# Fitting a nanobody to a (2Fe-2S) ferredoxin domain

A tyrosine lies between an acidic stretch and a hydrophobic patch on this target, a (2Fe-2S) ferredoxin domain-containing protein from Actinomycetes. Every structure and outcome here reflects a computational prediction, not a bench measurement.

Target sequence: MTPPTPSRVTLCRDCCCGTPKLPGVDHEAQTTRLQSLVPTRISTCLDACDQANVVVVHPSSAARATGARPVWLGLVNDPEATEDIATWILSGGPGTTPMPPILDLYLFTPPSRRNSP

Starting nanobody: QVQLVESGGGLVQPGGSLRLSCAASGFTIGDHRMTWVRQAPGKGPEWIAVIYSSGITARTDSTKGRFTISRDNAKNTLYLQMTSLKPEDTALYYCAKSVSLYYPGEYRGPGTQVTVSS

Here is the predicted structure of the unmutated complex.
Amino acid sequence: MTPPTPSRVTLCRDCCCGTPKLPGVDHEAQTTRLQSLVPTRISTCLDACDQANVVVVHPSSAARATGARPVWLGLVNDPEATEDIATWILSGGPGTTPMPPILDLYLFTPPSRRNSP
Amino acid sequence: QVQLVESGGGLVQPGGSLRLSCAASGFTIGDHRMTWVRQAPGKGPEWIAVIYSSGITARTDSTKGRFTISRDNAKNTLYLQMTSLKPEDTALYYCAKSVSLYYPGEYRGPGTQVTVSS
């Protein structure tokens, strides 16, 4: 039996995400903090520069099997927002634990599948 | 003791503007994540905006940029500037010191009613 994969994040780093175009954001600290708390994958541009910084929260394999889908969060530019996301993931993530309503402030509809890298 | 008291609500015509205030006592608002939340009759709470201790803000896309959160740390007061008000903005608006991810919790005010009607 293959063990289930846990909820995890994809962190956008390229184009506008993680660049000086977003002043006042410590991008290195954000990356390091997420990597220390939750399974984190670094991705190139996700074609959502108007939403930078973008964080995609993936359901666990068990939750995906019941229909949970990735949640796309944009404008994630404060350390406390990063902590909120990590807390959600550590409690089980999409489809396992309700998304904290404060994260609705960051929710957006991703580009179509053909336009996503 | 922690207290939050909202003011500035009322009856306003569509297209109008209001500025809501939230006076805080018992803690320093500049040290905490502060939010505005609204609740319309028969609906669940909707987070409208957040301001972090850093001063970085975020706001719900549902208001299409018409509402702006701010604060005056010297007055220990949080604000919500609302413009181009619509009937769907009718709700009880309250501020909260957000310590819970799911509910404003025990650190919220009683709210101020905003009613948008002709």

Residues are numbered sequentially along each chain. The parent means the best design so far, and substitutions were carried forward only where stated.

## CDR2 and the CDR1 arginine

V50W/S54E/A58I changed three CDR2 residues that had touched target Leu105, Asp78 and Tyr106, respectively. The variant was predicted to lose much of its affinity and could not be placed reliably. Crowding or repulsion from target Asp78 may have been responsible.

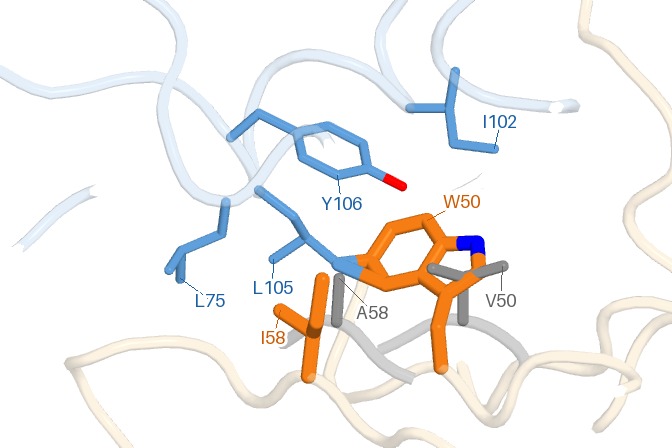
A58I and V50W by target Leu105 and Tyr106, with old side chains gray, new ones orange and target residues blue. Only one of the repeated predictions is pictured each time, with dashes for its possible hydrogen bonds; the discussion ignores those that don't recur across predictions.

R33Y/V50A replaced the binder's Arg33, which salt-bridged target Asp84 and lay against Glu80 and Ile102, and shortened the valine touching target Leu105. The variant was expected to bind less strongly. Its placement was uncertain, perhaps because charge pairing and hydrophobic contact were removed together.

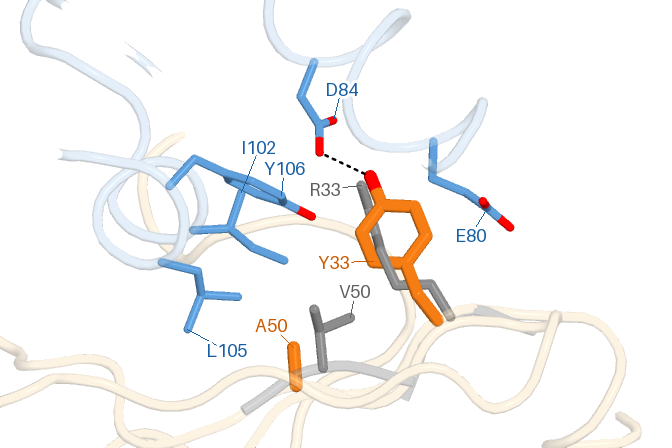
R33Y and V50A by target Asp84 and Leu105.

R33K put a different positive side chain opposite target Asp84. With it, the modelled binder gripped the target about the same. Lysine kept the salt bridge and the contact with target Ile102, which apparently sufficed in this parent.

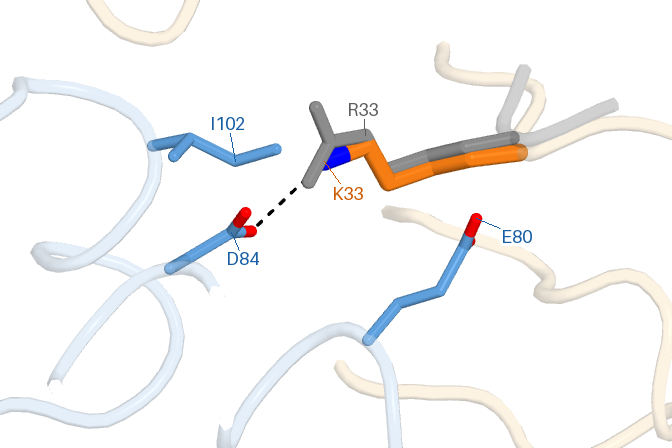
R33K by target Glu80, Asp84 and Ile102.

Y52M replaced a CDR2 tyrosine that touched target Asp78, Glu80 and Tyr106, hydrogen-bonding to the last. According to the structural model, it increased binding, and it became the parent. Methionine lay against target Leu75, Asn77, Asp78 and Tyr106, while binder Arg33 gained a salt bridge to target Asp78 and a backbone hydrogen bond with Glu80. The flexible side chain may have let its neighbors settle closer.

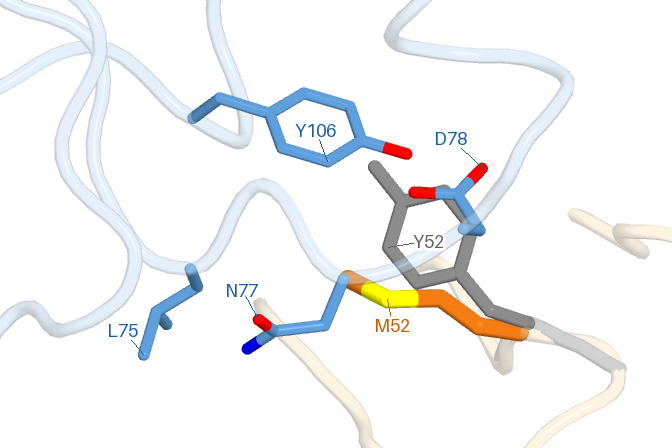
Y52M by target Leu75, Asn77, Asp78 and Tyr106, with the old binder overlaid on the new pose.

## CDR3 and CDR1 along the target helices

D31S/L101P changed a CDR1 aspartate with no stable contact and a CDR3 leucine touching target Thr87 and Pro100. The variant gained predicted affinity, and both substitutions were kept. The new proline met target Asp84 and Pro100, and its backbone hydrogen-bonded to that of target Ile102. Proline may have stiffened the loop, though removing a negative charge near an acidic surface could also have helped.

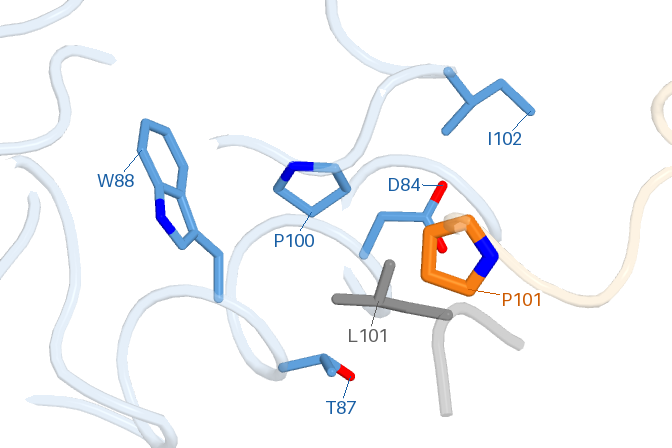
L101P by target Asp84, Thr87, Pro100 and Ile102.

R33K was then made in this parent, whose arginine engaged target Asp78, Glu80, Asp84 and Tyr106. The variant was expected to bind far less strongly, and no reliable pose emerged. Lysine probably could not span the wider network now held by arginine's branched tip, so its earlier tolerance did not transfer.

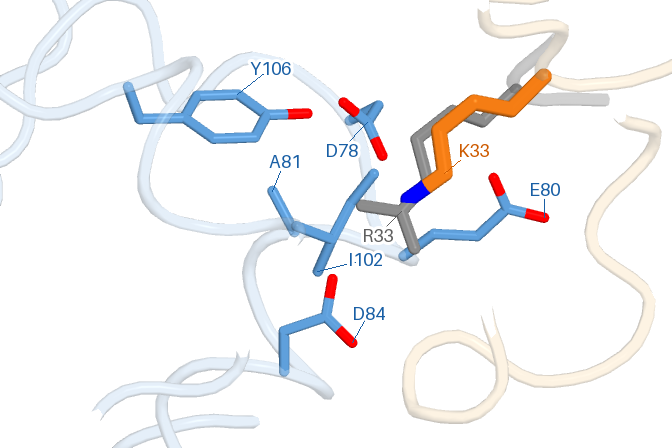
R33K by target Asp78, Glu80, Asp84 and Tyr106.

S98T added a methyl group to a CDR3 serine that grazed target Ile102. The predicted grip stayed about the same. Threonine made fuller contact with that isoleucine, apparently too small a gain to matter.

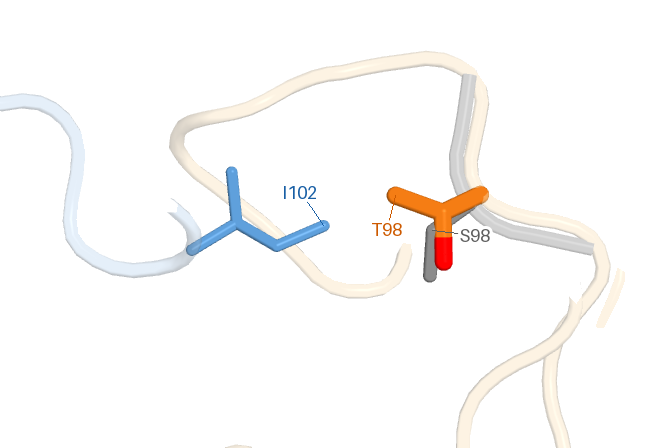
S98T beside target Ile102.

R33L put a hydrophobic residue where arginine bridged target Asp78 and Asp84. According to the model, it greatly decreased binding. The pose was uncertain, plausibly because leucine offers carboxylates neither charge nor hydrogen bonds.

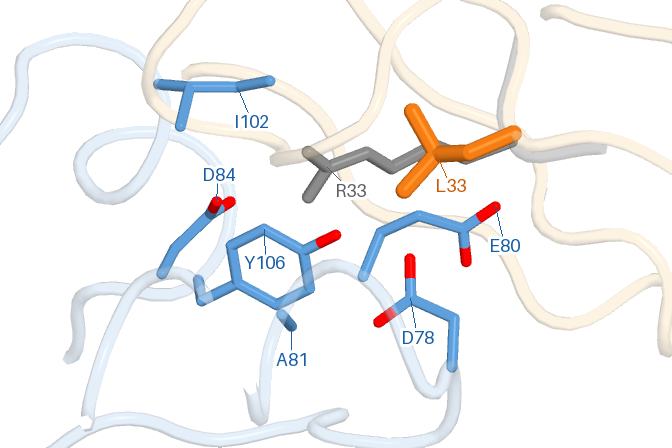
R33L overlaid on the parent's pose, by target Asp78 and Asp84.

R33H/M52K/Y102L changed that arginine, the methionine against target Leu75 and Tyr106, and a CDR3 tyrosine resting on target Pro100 and Pro101. The variant lost much of its predicted affinity and had no dependable pose. Disrupting the arginine's network was a likely cause, but all three loops had changed.

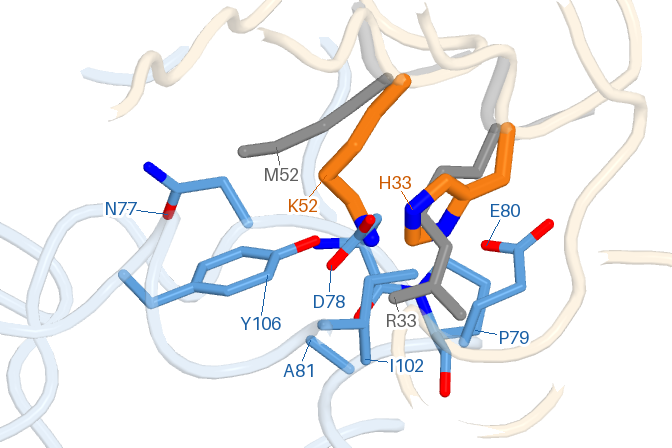
R33H and M52K overlaid on the parent's pose, by target Asp78, Glu80 and Tyr106.

R33H/P101L/Y102M replaced the same arginine and tyrosine, plus the proline bonded to the backbone of target Ile102. This variant was expected to bind much less strongly. With no trustworthy pose, the histidine's effect could not be separated from those in CDR3.

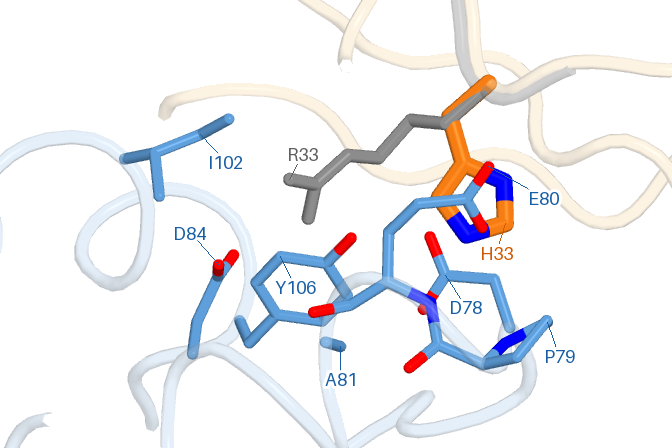
R33H overlaid on the parent's pose, by target Asp78, Asp84 and Tyr106.

## The rim and the central contacts

H32S/S100H changed a CDR1 histidine that brushed target Glu80 and a CDR3 serine with no lasting contact. The modelled binder gripped about as well as its parent. Neither new residue added contacts. Binder Tyr102 gained a hydrogen bond to the backbone of target Pro98 while binder Pro101 lost its own to target Ile102, possibly an even trade.

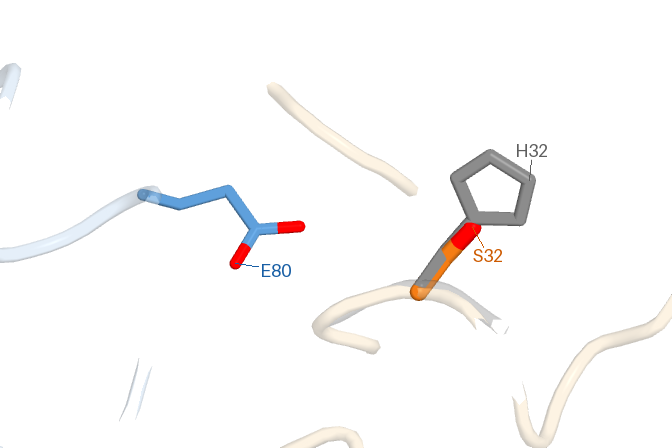
H32S beside target Glu80.

I29V/I56Y/G105L changed a CDR2 isoleucine touching target Asn77, along with CDR1 and CDR3 residues that had no stable contacts. In the model, this increased binding, and all three substitutions entered the parent. Binder Tyr56 reached target Leu22 and Val25 as well as Asn77, and hydrogen-bonded to the backbone of target Pro23. That longer reach offered the likeliest explanation, although I56Y was never tested alone.

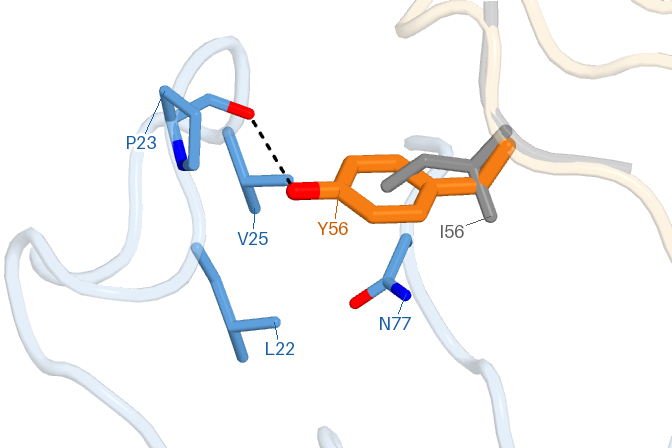
I56Y by target Leu22, Pro23, Val25 and Asn77.

M52W/P101F/Y102F altered the methionine against target Leu75 and Tyr106 and both CDR3 residues touching target Pro100. Predicted affinity fell sharply, leaving no convincing pose. Large rings at binder positions 52 and 101 may not have fitted.

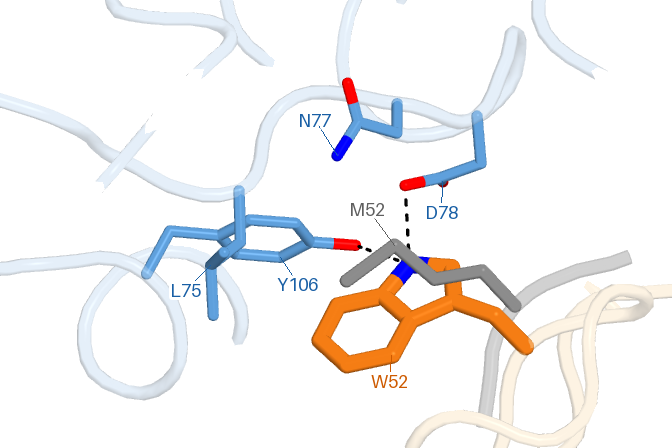
M52W by target Leu75, Asn77, Asp78 and Tyr106.

R33M replaced an arginine that now contacted target Glu80, Asp84, Ile102 and Tyr106. The variant was expected to bind far more weakly and could not be positioned with confidence. A long side chain without charge was apparently insufficient.

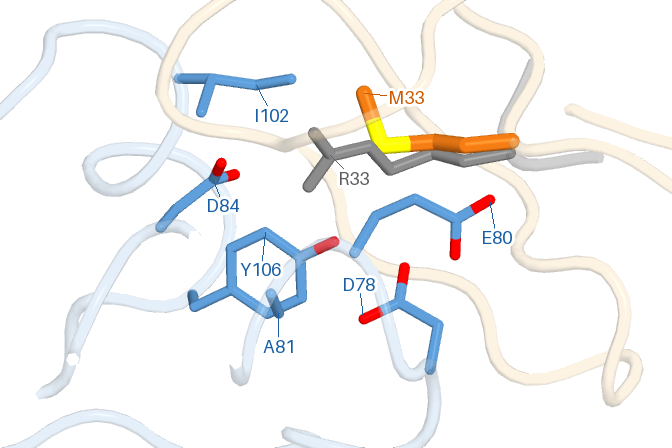
R33M overlaid on the parent's pose, by target Glu80, Asp84 and Ile102.

R33H alone put an imidazole in place of the arginine paired with target Asp84. With it, the modelled binder gripped far worse. No clear pose emerged, probably because histidine is shorter and mostly neutral.

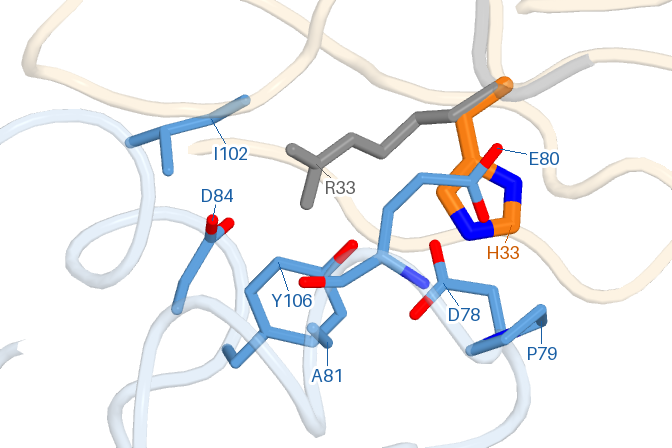
R33H overlaid on the parent's pose, by target Glu80, Asp84 and Tyr106.

## CDR2 beside target Asn77 and Asp78

S53D/Y56H changed a serine skimming target Asp78, Pro79 and Glu80, and the tyrosine reaching the target's Leu22 loop. According to the model, binding decreased greatly. The new aspartate sat near target Asp78, and the histidine only grazed target Asn77. Charge repulsion and lost loop contacts probably both contributed.

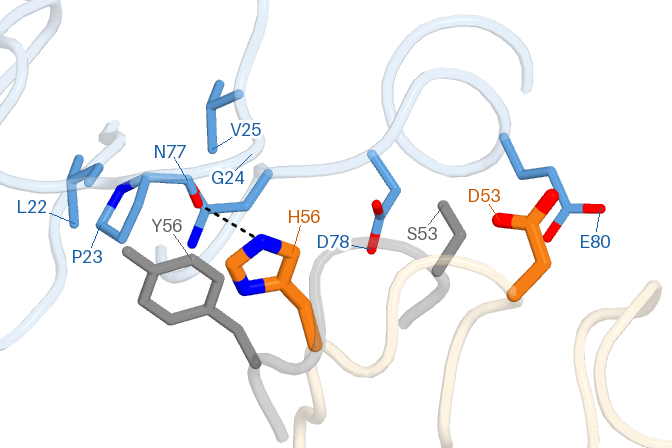
S53D and Y56H by target Leu22, Val25, Asn77 and Asp78.

M52Y/Y102F restored tyrosine where methionine touched target Leu75 and Asn77, and removed the hydroxyl from the ring on target Pro100 and Pro101. The variant roughly kept its predicted affinity. Binder Tyr52 regained its hydrogen bond to target Tyr106, while the phenylalanine touched only target Pro100. Nearby polar contacts rearranged, suggesting that methionine's earlier advantage depended on context or was offset here.

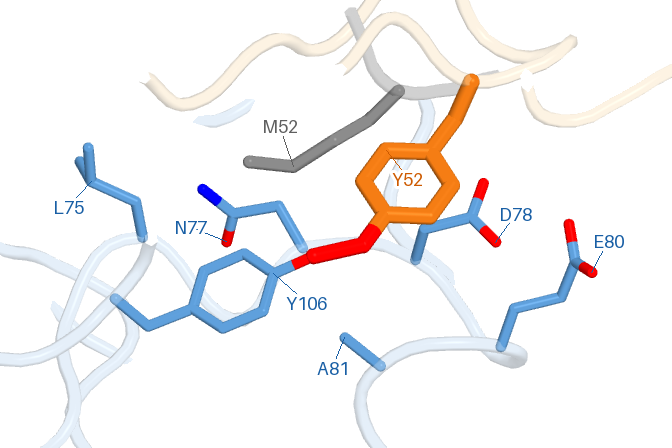
M52Y by target Leu75, Asp78, Glu80 and Tyr106.

S53L/R59L/S98G changed two CDR2 residues and one in CDR3, which lightly touched target Asp78 through Glu80, Leu105 and Ile102, respectively. The variant was expected to bind much less strongly. The binder shifted, its Trp47 leaving target Pro101 and its Met52 leaving target Leu75 and Asn77. Added bulk at binder position 53 or a looser CDR3 may have displaced it.

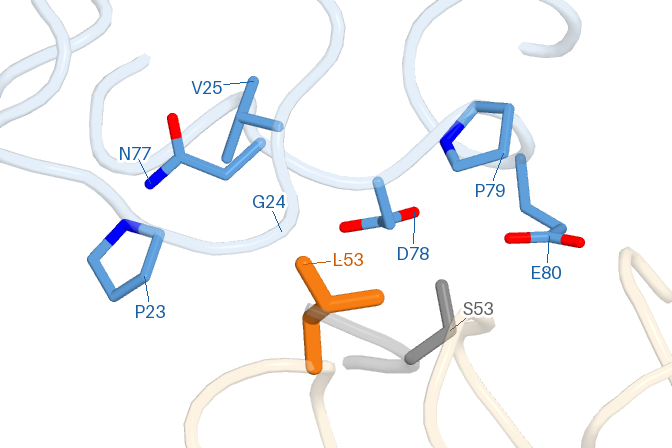
S53L by target Gly24, Val25, Asn77 and Asp78.

## The whole interface

The best design carried I29V/D31S/Y52M/I56Y/L101P/G105L. It was predicted to bind far better than the starting nanobody, with moderate confidence in the interface.

Final sequence: QVQLVESGGGLVQPGGSLRLSCAASGFTVGSHRMTWVRQAPGKGPEWIAVIMSSGYTARTDSTKGRFTISRDNAKNTLYLQMTSLKPEDTALYYCAKSVSPYYPLEYRGPGTQVTVSS

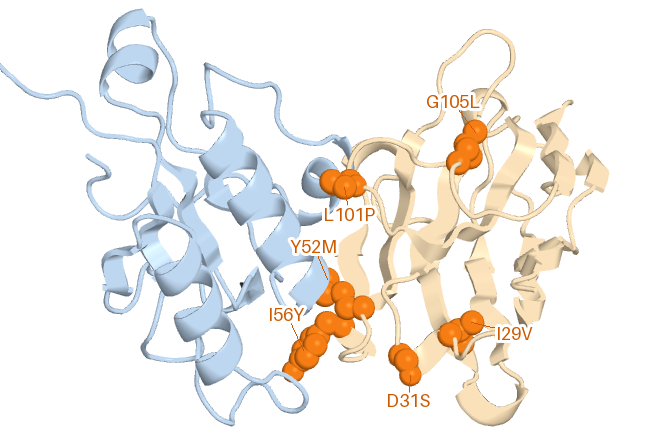
The final complex, with the target pale blue, the binder pale orange and the changed side chains as orange spheres.

The predictions favor arginine at binder position 33, pairing with target Asp84 and hydrogen-bonding to Tyr106. Beside it, they favor methionine or, in some contexts, tyrosine at 52, with binder Trp47 and Val50 covering the hydrophobic patch around target Leu105. Tyrosine at binder position 56 suits the target's Leu22 loop, while proline at 101 and an aromatic ring at 102 suit the surface around target Pro100, though these preferences rest on combined substitutions.

They argue most clearly against replacing binder Arg33, even with lysine once its wider network has formed. Less directly, they discourage acidic residues at binder positions 53 and 54, near target Asp78, and extra bulk at binder positions 50, 52, 53 and 101.